Recognition of a high-potential iron-sulfur protein by an antibody Fv

A site built largely from loops, with nonpolar side chains close to lysines, asks a binder to cover hydrophobic surface without stranding charges away from water. A high-potential iron-sulfur protein from Betaproteobacteria posed this problem for an antibody Fv. All structures and binding effects here were computed, not measured, and could be mistaken.

Target sequence: MTSRREFIQIVPLAGAALFTGRSAMAAPVDEKDPQAVALGYVADAAKADKAKYKQFVAGSHCGNCALFQGKPTDATGNCPLFAGKQVNNKGWCSAWAKKA

Starting Fv: VH: QVQLVQSGAEVKKPGASVKVSCKASGYTFTDFAISWVRQAPGQGIEWMGWIDPGSGDTNYAQKVQGRVTMTTDRSTSTAYMDLRSLRSDDTAVYYCARAAQFHLLGLIINSQMGVWGQGTTVTVSS VL: DVVMTQSPLSLPVTLGQPASISCRSSQSIDDIFAAVSLNWFQQRPGQSPRRLIYKASPDNSGVPDRFSGSGSGTDFTLKISRVEAEDVGFYYCMQSLESPPTFGGGTKVEIK

Folding the sequences together gives this model.
Amino acid sequence: MTSRREFIQIVPLAGAALFTGRSAMAAPVDEKDPQAVALGYVADAAKADKAKYKQFVAGSHCGNCALFQGKPTDATGNCPLFAGKQVNNKGWCSAWAKKA
Amino acid sequence: QVQLVQSGAEVKKPGASVKVSCKASGYTFTDFAISWVRQAPGQGIEWMGWIDPGSGDTNYAQKVQGRVTMTTDRSTSTAYMDLRSLRSDDTAVYYCARAAQFHLLGLIINSQMGVWGQGTTVTVSS
Amino acid sequence: DVVMTQSPLSLPVTLGQPASISCRSSQSIDDIFAAVSLNWFQQRPGQSPRRLIYKASPDNSGVPDRFSGSGSGTDFTLKISRVEAEDVGFYYCMQSLESPPTFGGGTKVEIK
Repeated sequence: MTSRREFIQIVPLAGAALFTGRSAMAAPVDEKDPQAVALGYVADAAKADKAKYKQFVAGSHCGNCALFQGKPTDATGNCPLFAGKQVNNKGWCSAWAKKA
Repeated sequence: QVQLVQSGAEVKKPGASVKVSCKASGYTFTDFAISWVRQAPGQGIEWMGWIDPGSGDTNYAQKVQGRVTMTTDRSTSTAYMDLRSLRSDDTAVYYCARAAQFHLLGLIINSQMGVWGQGTTVTVSS
Repeated sequence: DVVMTQSPLSLPVTLGQPASISCRSSQSIDDIFAAVSLNWFQQRPGQSPRRLIYKASPDNSGVPDRFSGSGSGTDFTLKISRVEAEDVGFYYCMQSLESPPTFGGGTKVEIK
């Protein structure tokens, strides 16, 4: 027994509101993200785990890090270790280094 | 002003030694590693080694292992590269450079050589 | 040793036009390590090399924003969006993840 199908051209209505313009701002790094945990990232350098990360340098934070891509006074900025997300200027991670 | 100022040009015979100095100023000397590289005439750049002025730790390129000693004098903020048993293929411009030290996932990576000395020409000829 | 292969060897360019320099590593470099271990250097005639940051060009780095880096795995690119007269010289890529650190063979950029 063969089945027959007749097709009517249907114009599917996609929810146009689902394609609203994107913000230029990337989401902040979540301290619970696996990569943030792996690098010891904290949004506030005062909370850095100095017992675990003996390389910690007093006064170090993302805003003065060799990898920080924002201006030193920006509240947040890009970091290549957290692609697609913003690190906090006052934050810190174990890969911090002075600019060379 | 952050600067690395190197000693002057040297002319040596095969079998001799050369000691190149690299005086740092404008920053805390022990905060950065010092890299040594060389560039033979018409050639690319070849890494020779790193030294950490704080710990004194060194790492040398295999090609020069056993012939090179890198040291620092913290009281004068000066790094030294002593290359012994010179051969004609050691003829090059030698550079020191300041490098950031990254701790990344259990590795220590010296990179971002952002400040370079002016270079020291060493000529080894009979 | 990781071999860094640059192309082209010589790159004649017209002022104001874009330029692109390729660097291929003999071993794959994971993106997280490339962020700190892959670098580009400019060496103007008669001068020491100077660093051009791979992906990160901090606003206060002194590197003009016409320079940008991209790439992943084994293939990396330095781009100059609009070449200026001061951009003449040699360009080198470098990896410092695997010991020994190694440089590409260089690319000579010159104005036509």

Numbering is sequential along each chain; H: and L: mark the heavy and light chains, and unprefixed residues belong to the target. At the start, the heavy chain engaged the target's tail, Lys98 to Ala100, while CDR-H3 and CDR-L1 shared a nonpolar surface including Leu39, Leu67 and Leu81.

The first variant, H:A100E + H:Q101E in CDR-H3, was predicted to be a large regression from the starting design. The original residues had only grazed the stretch from Ala97 to Ala100, and the variant could not be placed reliably. Despite the nearby lysines, stripping water from two carboxylates may have cost too much.

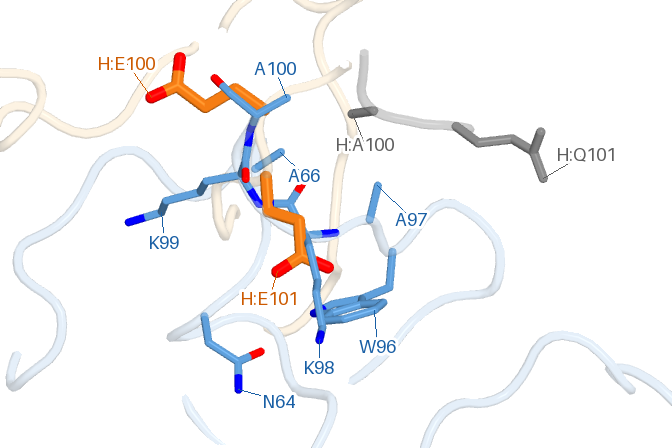
H:A100E + H:Q101E overlaid on the earlier pose near Ala66, Ala97 and Lys98, with old side chains gray, new ones orange and target residues blue. Each close-up shows one of several predicted models, with close polar atoms joined by dashes; only those that persist from model to model count as bonds in the text.

H:F102W + H:L105Y, also in CDR-H3, was expected to make a far poorer binder. H:Phe102 had rested against Ala66, Leu67 and Ala97, and H:Leu105 against Leu39. No dependable complex emerged, suggesting that at least one of these nonpolar contacts could not accept a larger, more polar side chain.

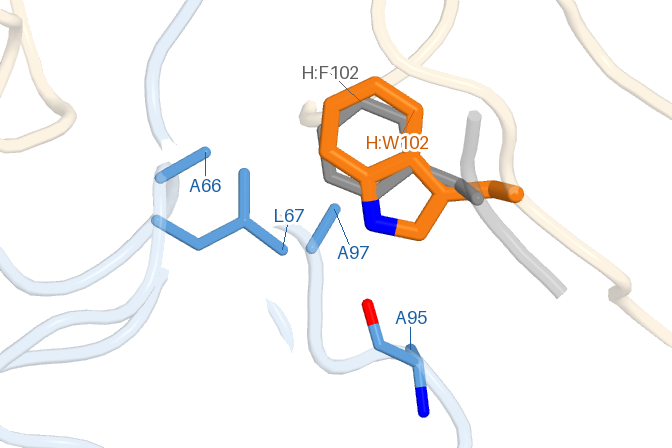
H:F102W overlaid on the earlier pose beside Ala66, Leu67 and Ala97.

For H:F32R + L:A35Y, the computed verdict was a heavy loss. H:Phe32 of CDR-H1 had lain along Lys98, Lys99 and Ala100, and L:Ala35 of CDR-L1 against Pro80. The variant's pose was uncertain; repulsion between arginine and the lysines, or crowding of the proline by tyrosine, were both plausible causes.

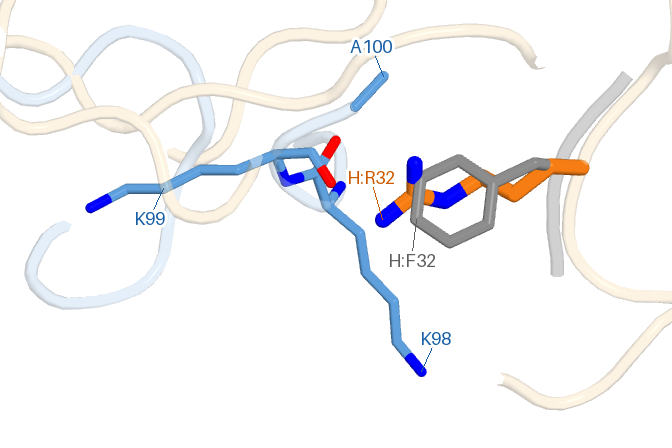
H:F32R overlaid on the earlier pose beside Lys98, Lys99 and Ala100.

The predicted affinity with H:A99K trailed far behind that of the starting design. This CDR-H3 alanine had just brushed the target's Ala100, and lysine gave no trustworthy pose. The position probably lacked room or solvation for a long, charged side chain.

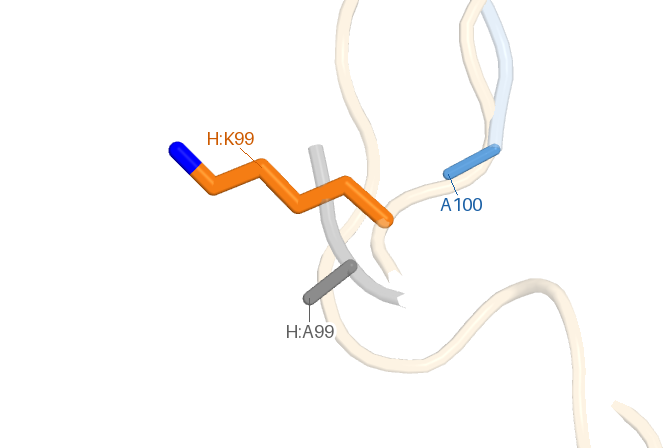
H:A99K overlaid on the earlier pose near the target's Ala100.

Modeling suggested that with H:A100I the binder gained affinity. Where alanine had skimmed Lys98 and Ala100 of the target, isoleucine settled against Ala66. The pose shifted and H:Phe32 let go of Lys99, but the added hydrophobic contact apparently outweighed this. The variant became the best design so far.

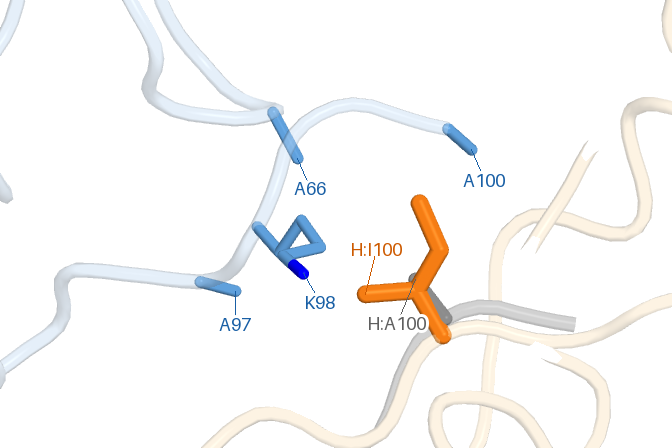
H:A100I near Ala66, Ala97 and Lys98, with the old binder overlaid on the new pose.

Bearing H:G114H in addition, the Fv was predicted to bind much less strongly. This CDR-H3 glycine had initially formed a backbone hydrogen bond with the target's Ala100, but by now had no stable contact. Histidine reached that alanine as the pose moved. The loss despite a new contact suggested that glycine's small size or backbone freedom mattered.

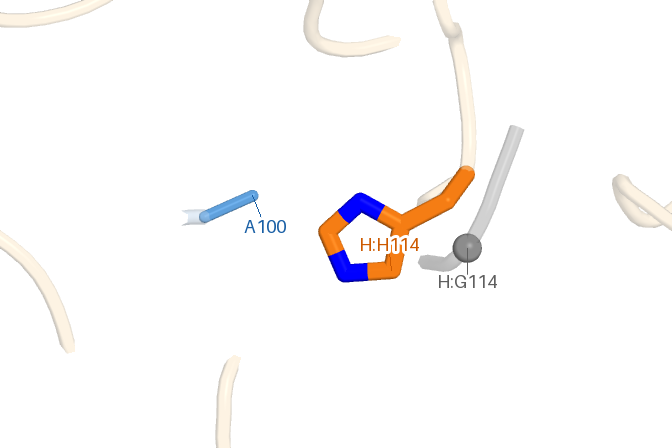
H:G114H beside the target's Ala100.

H:F29L + H:G114H was computed to be a steep regression from the best design so far. Position 29 of CDR-H1 made no lasting target contact with either side chain. Histidine again met the target's Ala100, while H:Phe32 and H:Arg98 lost their hold on it in a shifted pose. The histidine alone could have accounted for the decline.

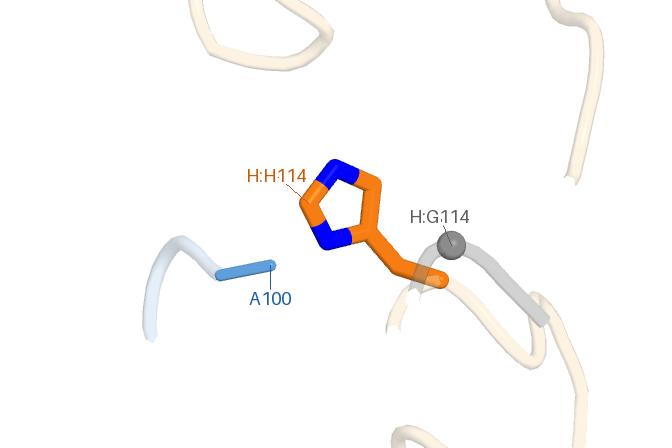
H:G114H in the double variant, beside the target's Ala100.

H:Q101L + H:G114H was predicted to leave a much poorer binder. The faint contact of H:Gln101 with Ala97 disappeared, and neither new residue engaged the target. As the pose changed, H:Arg98 parted from the target's Ala100 and H:Ile100 from Ala66. Leucine thus did not offset the histidine.

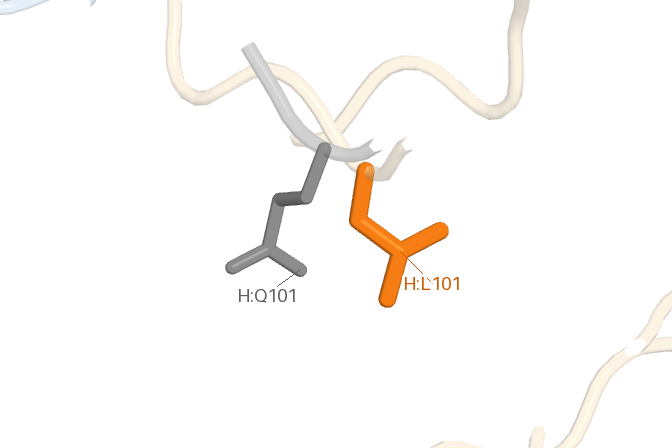
H:Q101L with the old binder overlaid on the new pose and no target residue close enough to draw.

The modeled result of H:I100M + H:Q112M, both in CDR-H3, was a large loss. H:Met100 kept the contact with Ala66, and H:Met112 pressed against Leu67, which glutamine had only grazed along with Ala66. The pose shifted, but the contacts did not explain the result.

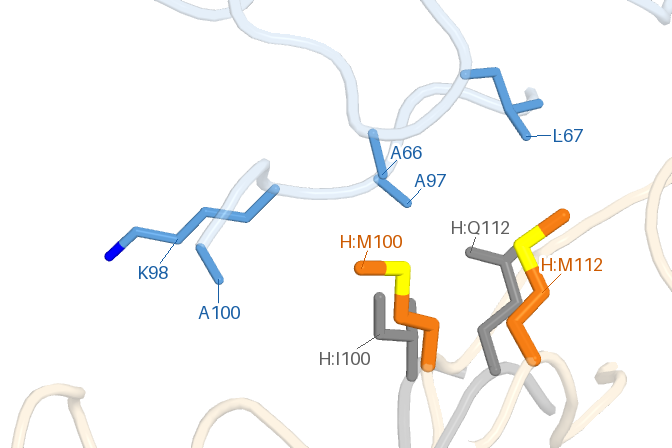
H:I100M + H:Q112M near Ala66, Leu67 and Ala97.

The affinity computed for H:Q112L + L:V36F fell far short of that of the best design so far. L:Val36 of CDR-L1 had sat against Leu67, which H:Gln112 also bordered, and the variant found no reliable pose. A phenyl ring may have overfilled a space that suited valine, although its effect was not isolated.

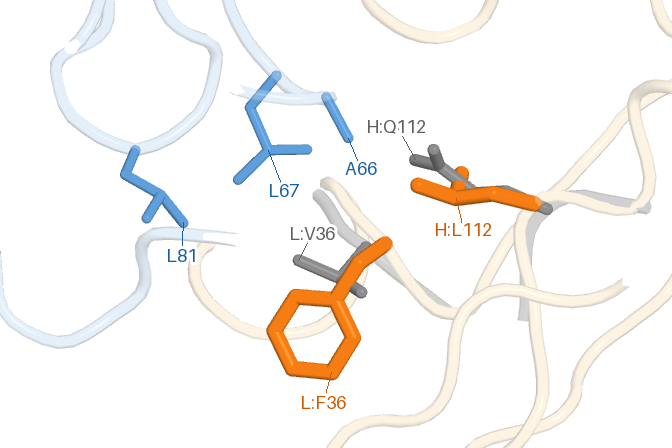
H:Q112L + L:V36F overlaid on the earlier pose near Ala66, Leu67 and Leu81.

With L:I32L + L:L38F in CDR-L1, modeling indicated a gain in affinity. L:Ile32 by then lay loosely among Ile10, Gln35, Leu39 and Leu81, whereas leucine fitted against Leu81 in an adjusted pose. Position 38 of the light chain had no stable target contact before or after. Moving the side-chain branch may have improved the fit, though an indirect contribution from L:Phe38 remained possible. Both mutations were carried forward.

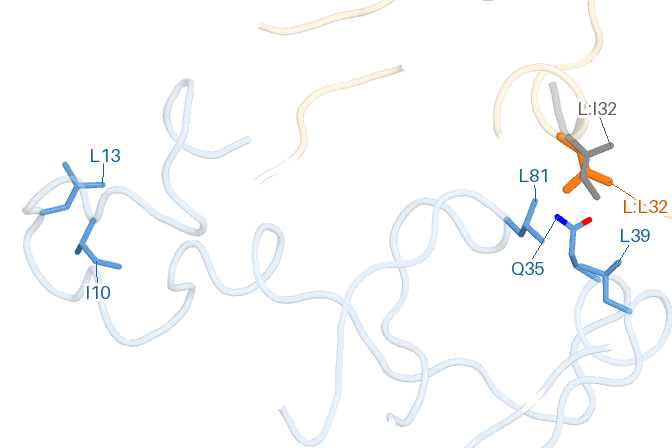
L:I32L among Ile10, Gln35, Leu39 and Leu81.

Carrying H:D31S + L:S57D, the binder was expected to hold the target much more weakly. In CDR-H1, serine reduced the packing and salt bridge of H:Asp31 with Lys98 to a glancing touch. In CDR-L2, aspartate lost serine's slight contact with Gln69. The altered pose brought H:Leu105 onto Ile10 and L:Phe38 onto Leu18 without making up the difference. The missing ion pair was the likeliest cause.

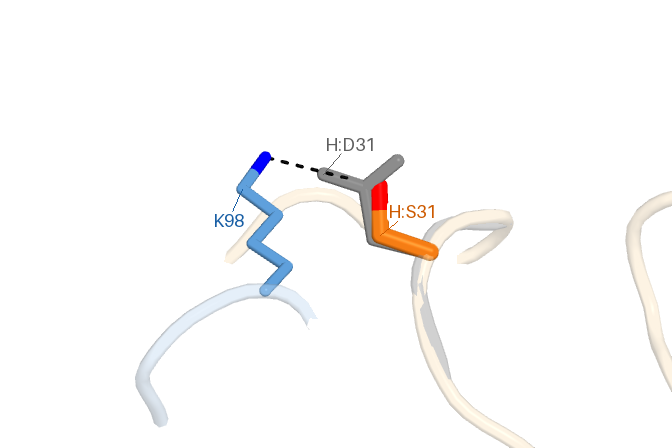
H:D31S beside Lys98, with the old binder overlaid on the new pose.

H:R98M + H:L107R in CDR-H3 was a predicted improvement on the best design so far. Methionine preserved arginine's packing against the target's Ala100, while neither H:Leu107 nor H:Arg107 held a steady contact. The pose moved, and H:Ile100 lost a contact it had acquired with that same alanine. The contacts did not explain the gain, though removing a positive charge near the lysine-bearing tail may have helped. Both mutations were kept.

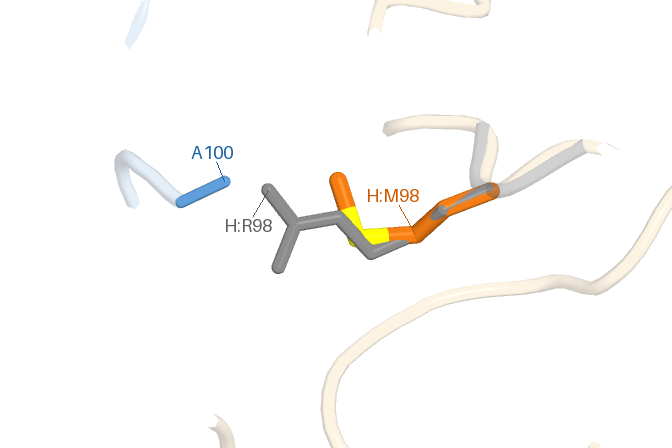
H:R98M beside the target's Ala100, with the old binder overlaid on the new pose.

H:Q112G + L:L32Y was predicted to yield a far weaker binder. Glycine gave up the light contacts with Ala66 and Leu67, and in the shifted pose tyrosine lay against the helix residue Gln35 instead of Leu81. Either a looser CDR-H3 or the lost nonpolar contact could have been responsible.

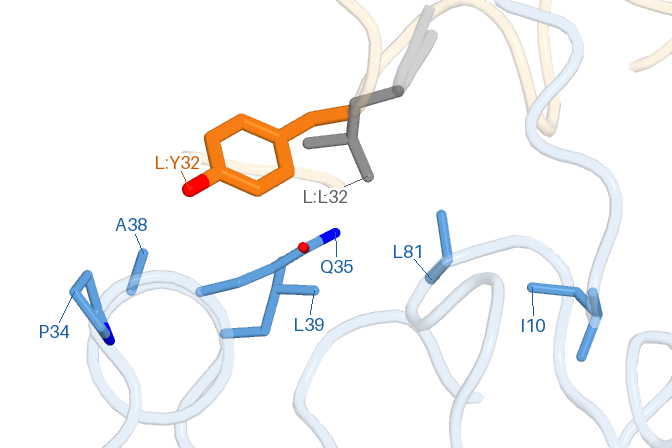
L:L32Y near Gln35, Leu39 and Leu81.

For L:L32F + L:S57K, the computed verdict was a loss. Phenylalanine retained Leu81 and added Gln35 and Leu39 as the pose moved, while lysine brushed only Gln69 where serine had also brushed Asn78. The broader contact did not account for the decline; a poorly fitting ring or the added charge might have.

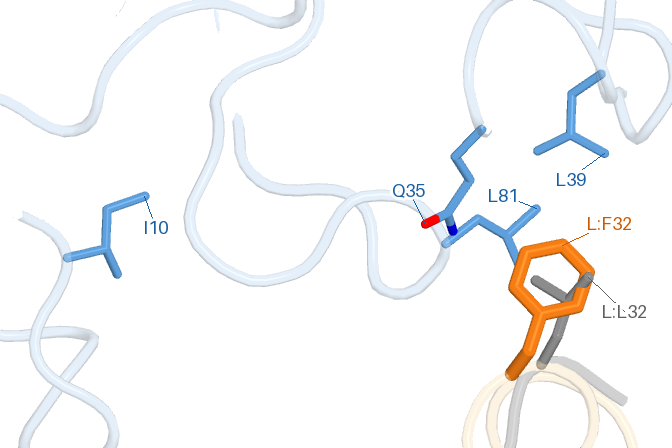
L:L32F among Ile10, Gln35, Leu39 and Leu81.

The best design overall combined H:R98M + H:A100I + H:L107R + L:I32L + L:L38F. It was predicted to bind far better than the starting Fv, and its interface was modeled with confidence.

Final Fv: VH: QVQLVQSGAEVKKPGASVKVSCKASGYTFTDFAISWVRQAPGQGIEWMGWIDPGSGDTNYAQKVQGRVTMTTDRSTSTAYMDLRSLRSDDTAVYYCAMAIQFHLLGRIINSQMGVWGQGTTVTVSS VL: DVVMTQSPLSLPVTLGQPASISCRSSQSIDDLFAAVSFNWFQQRPGQSPRRLIYKASPDNSGVPDRFSGSGSGTDFTLKISRVEAEDVGFYYCMQSLESPPTFGGGTKVEIK

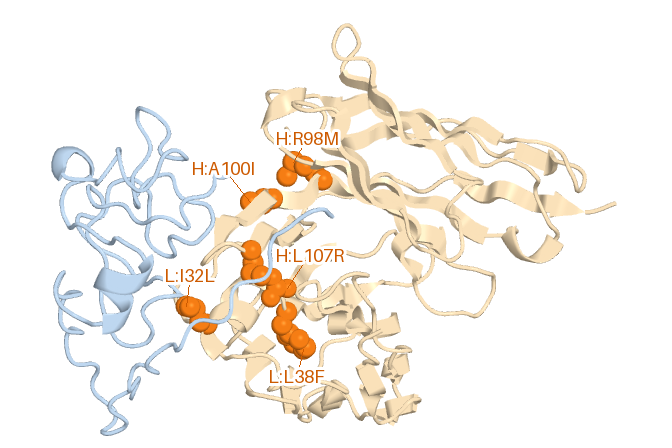
The final complex, with the target pale blue, the binder pale orange and side chains that differ from the start as orange spheres.

For this target, the predictions favored closely fitted nonpolar side chains: H:Ile100 on Ala66, H:Phe102 across Ala66, Leu67 and Ala97, H:Leu104 and L:Leu32 on Leu81, H:Leu105 on Leu39, L:Val36 on Leu67 and the small L:Ala35 on Pro80. At the tail, they favored the carboxylate of H:Asp31 paired with Lys98, the ring of H:Phe32 along the last three residues, and neutral H:Met98 against the terminal alanine. L:Asp59 supplied a further contact with Gln69. Among the retained mutations, only H:A100I was tested alone.

The predictions argued most directly against lysine in place of H:Ala99 and histidine in place of H:Gly114. Paired mutations also cautioned against removing the salt bridge, replacing H:Gln112, putting charges at heavy-chain positions 32, 100 and 101, and introducing larger aromatic rings where nonpolar residues already fitted.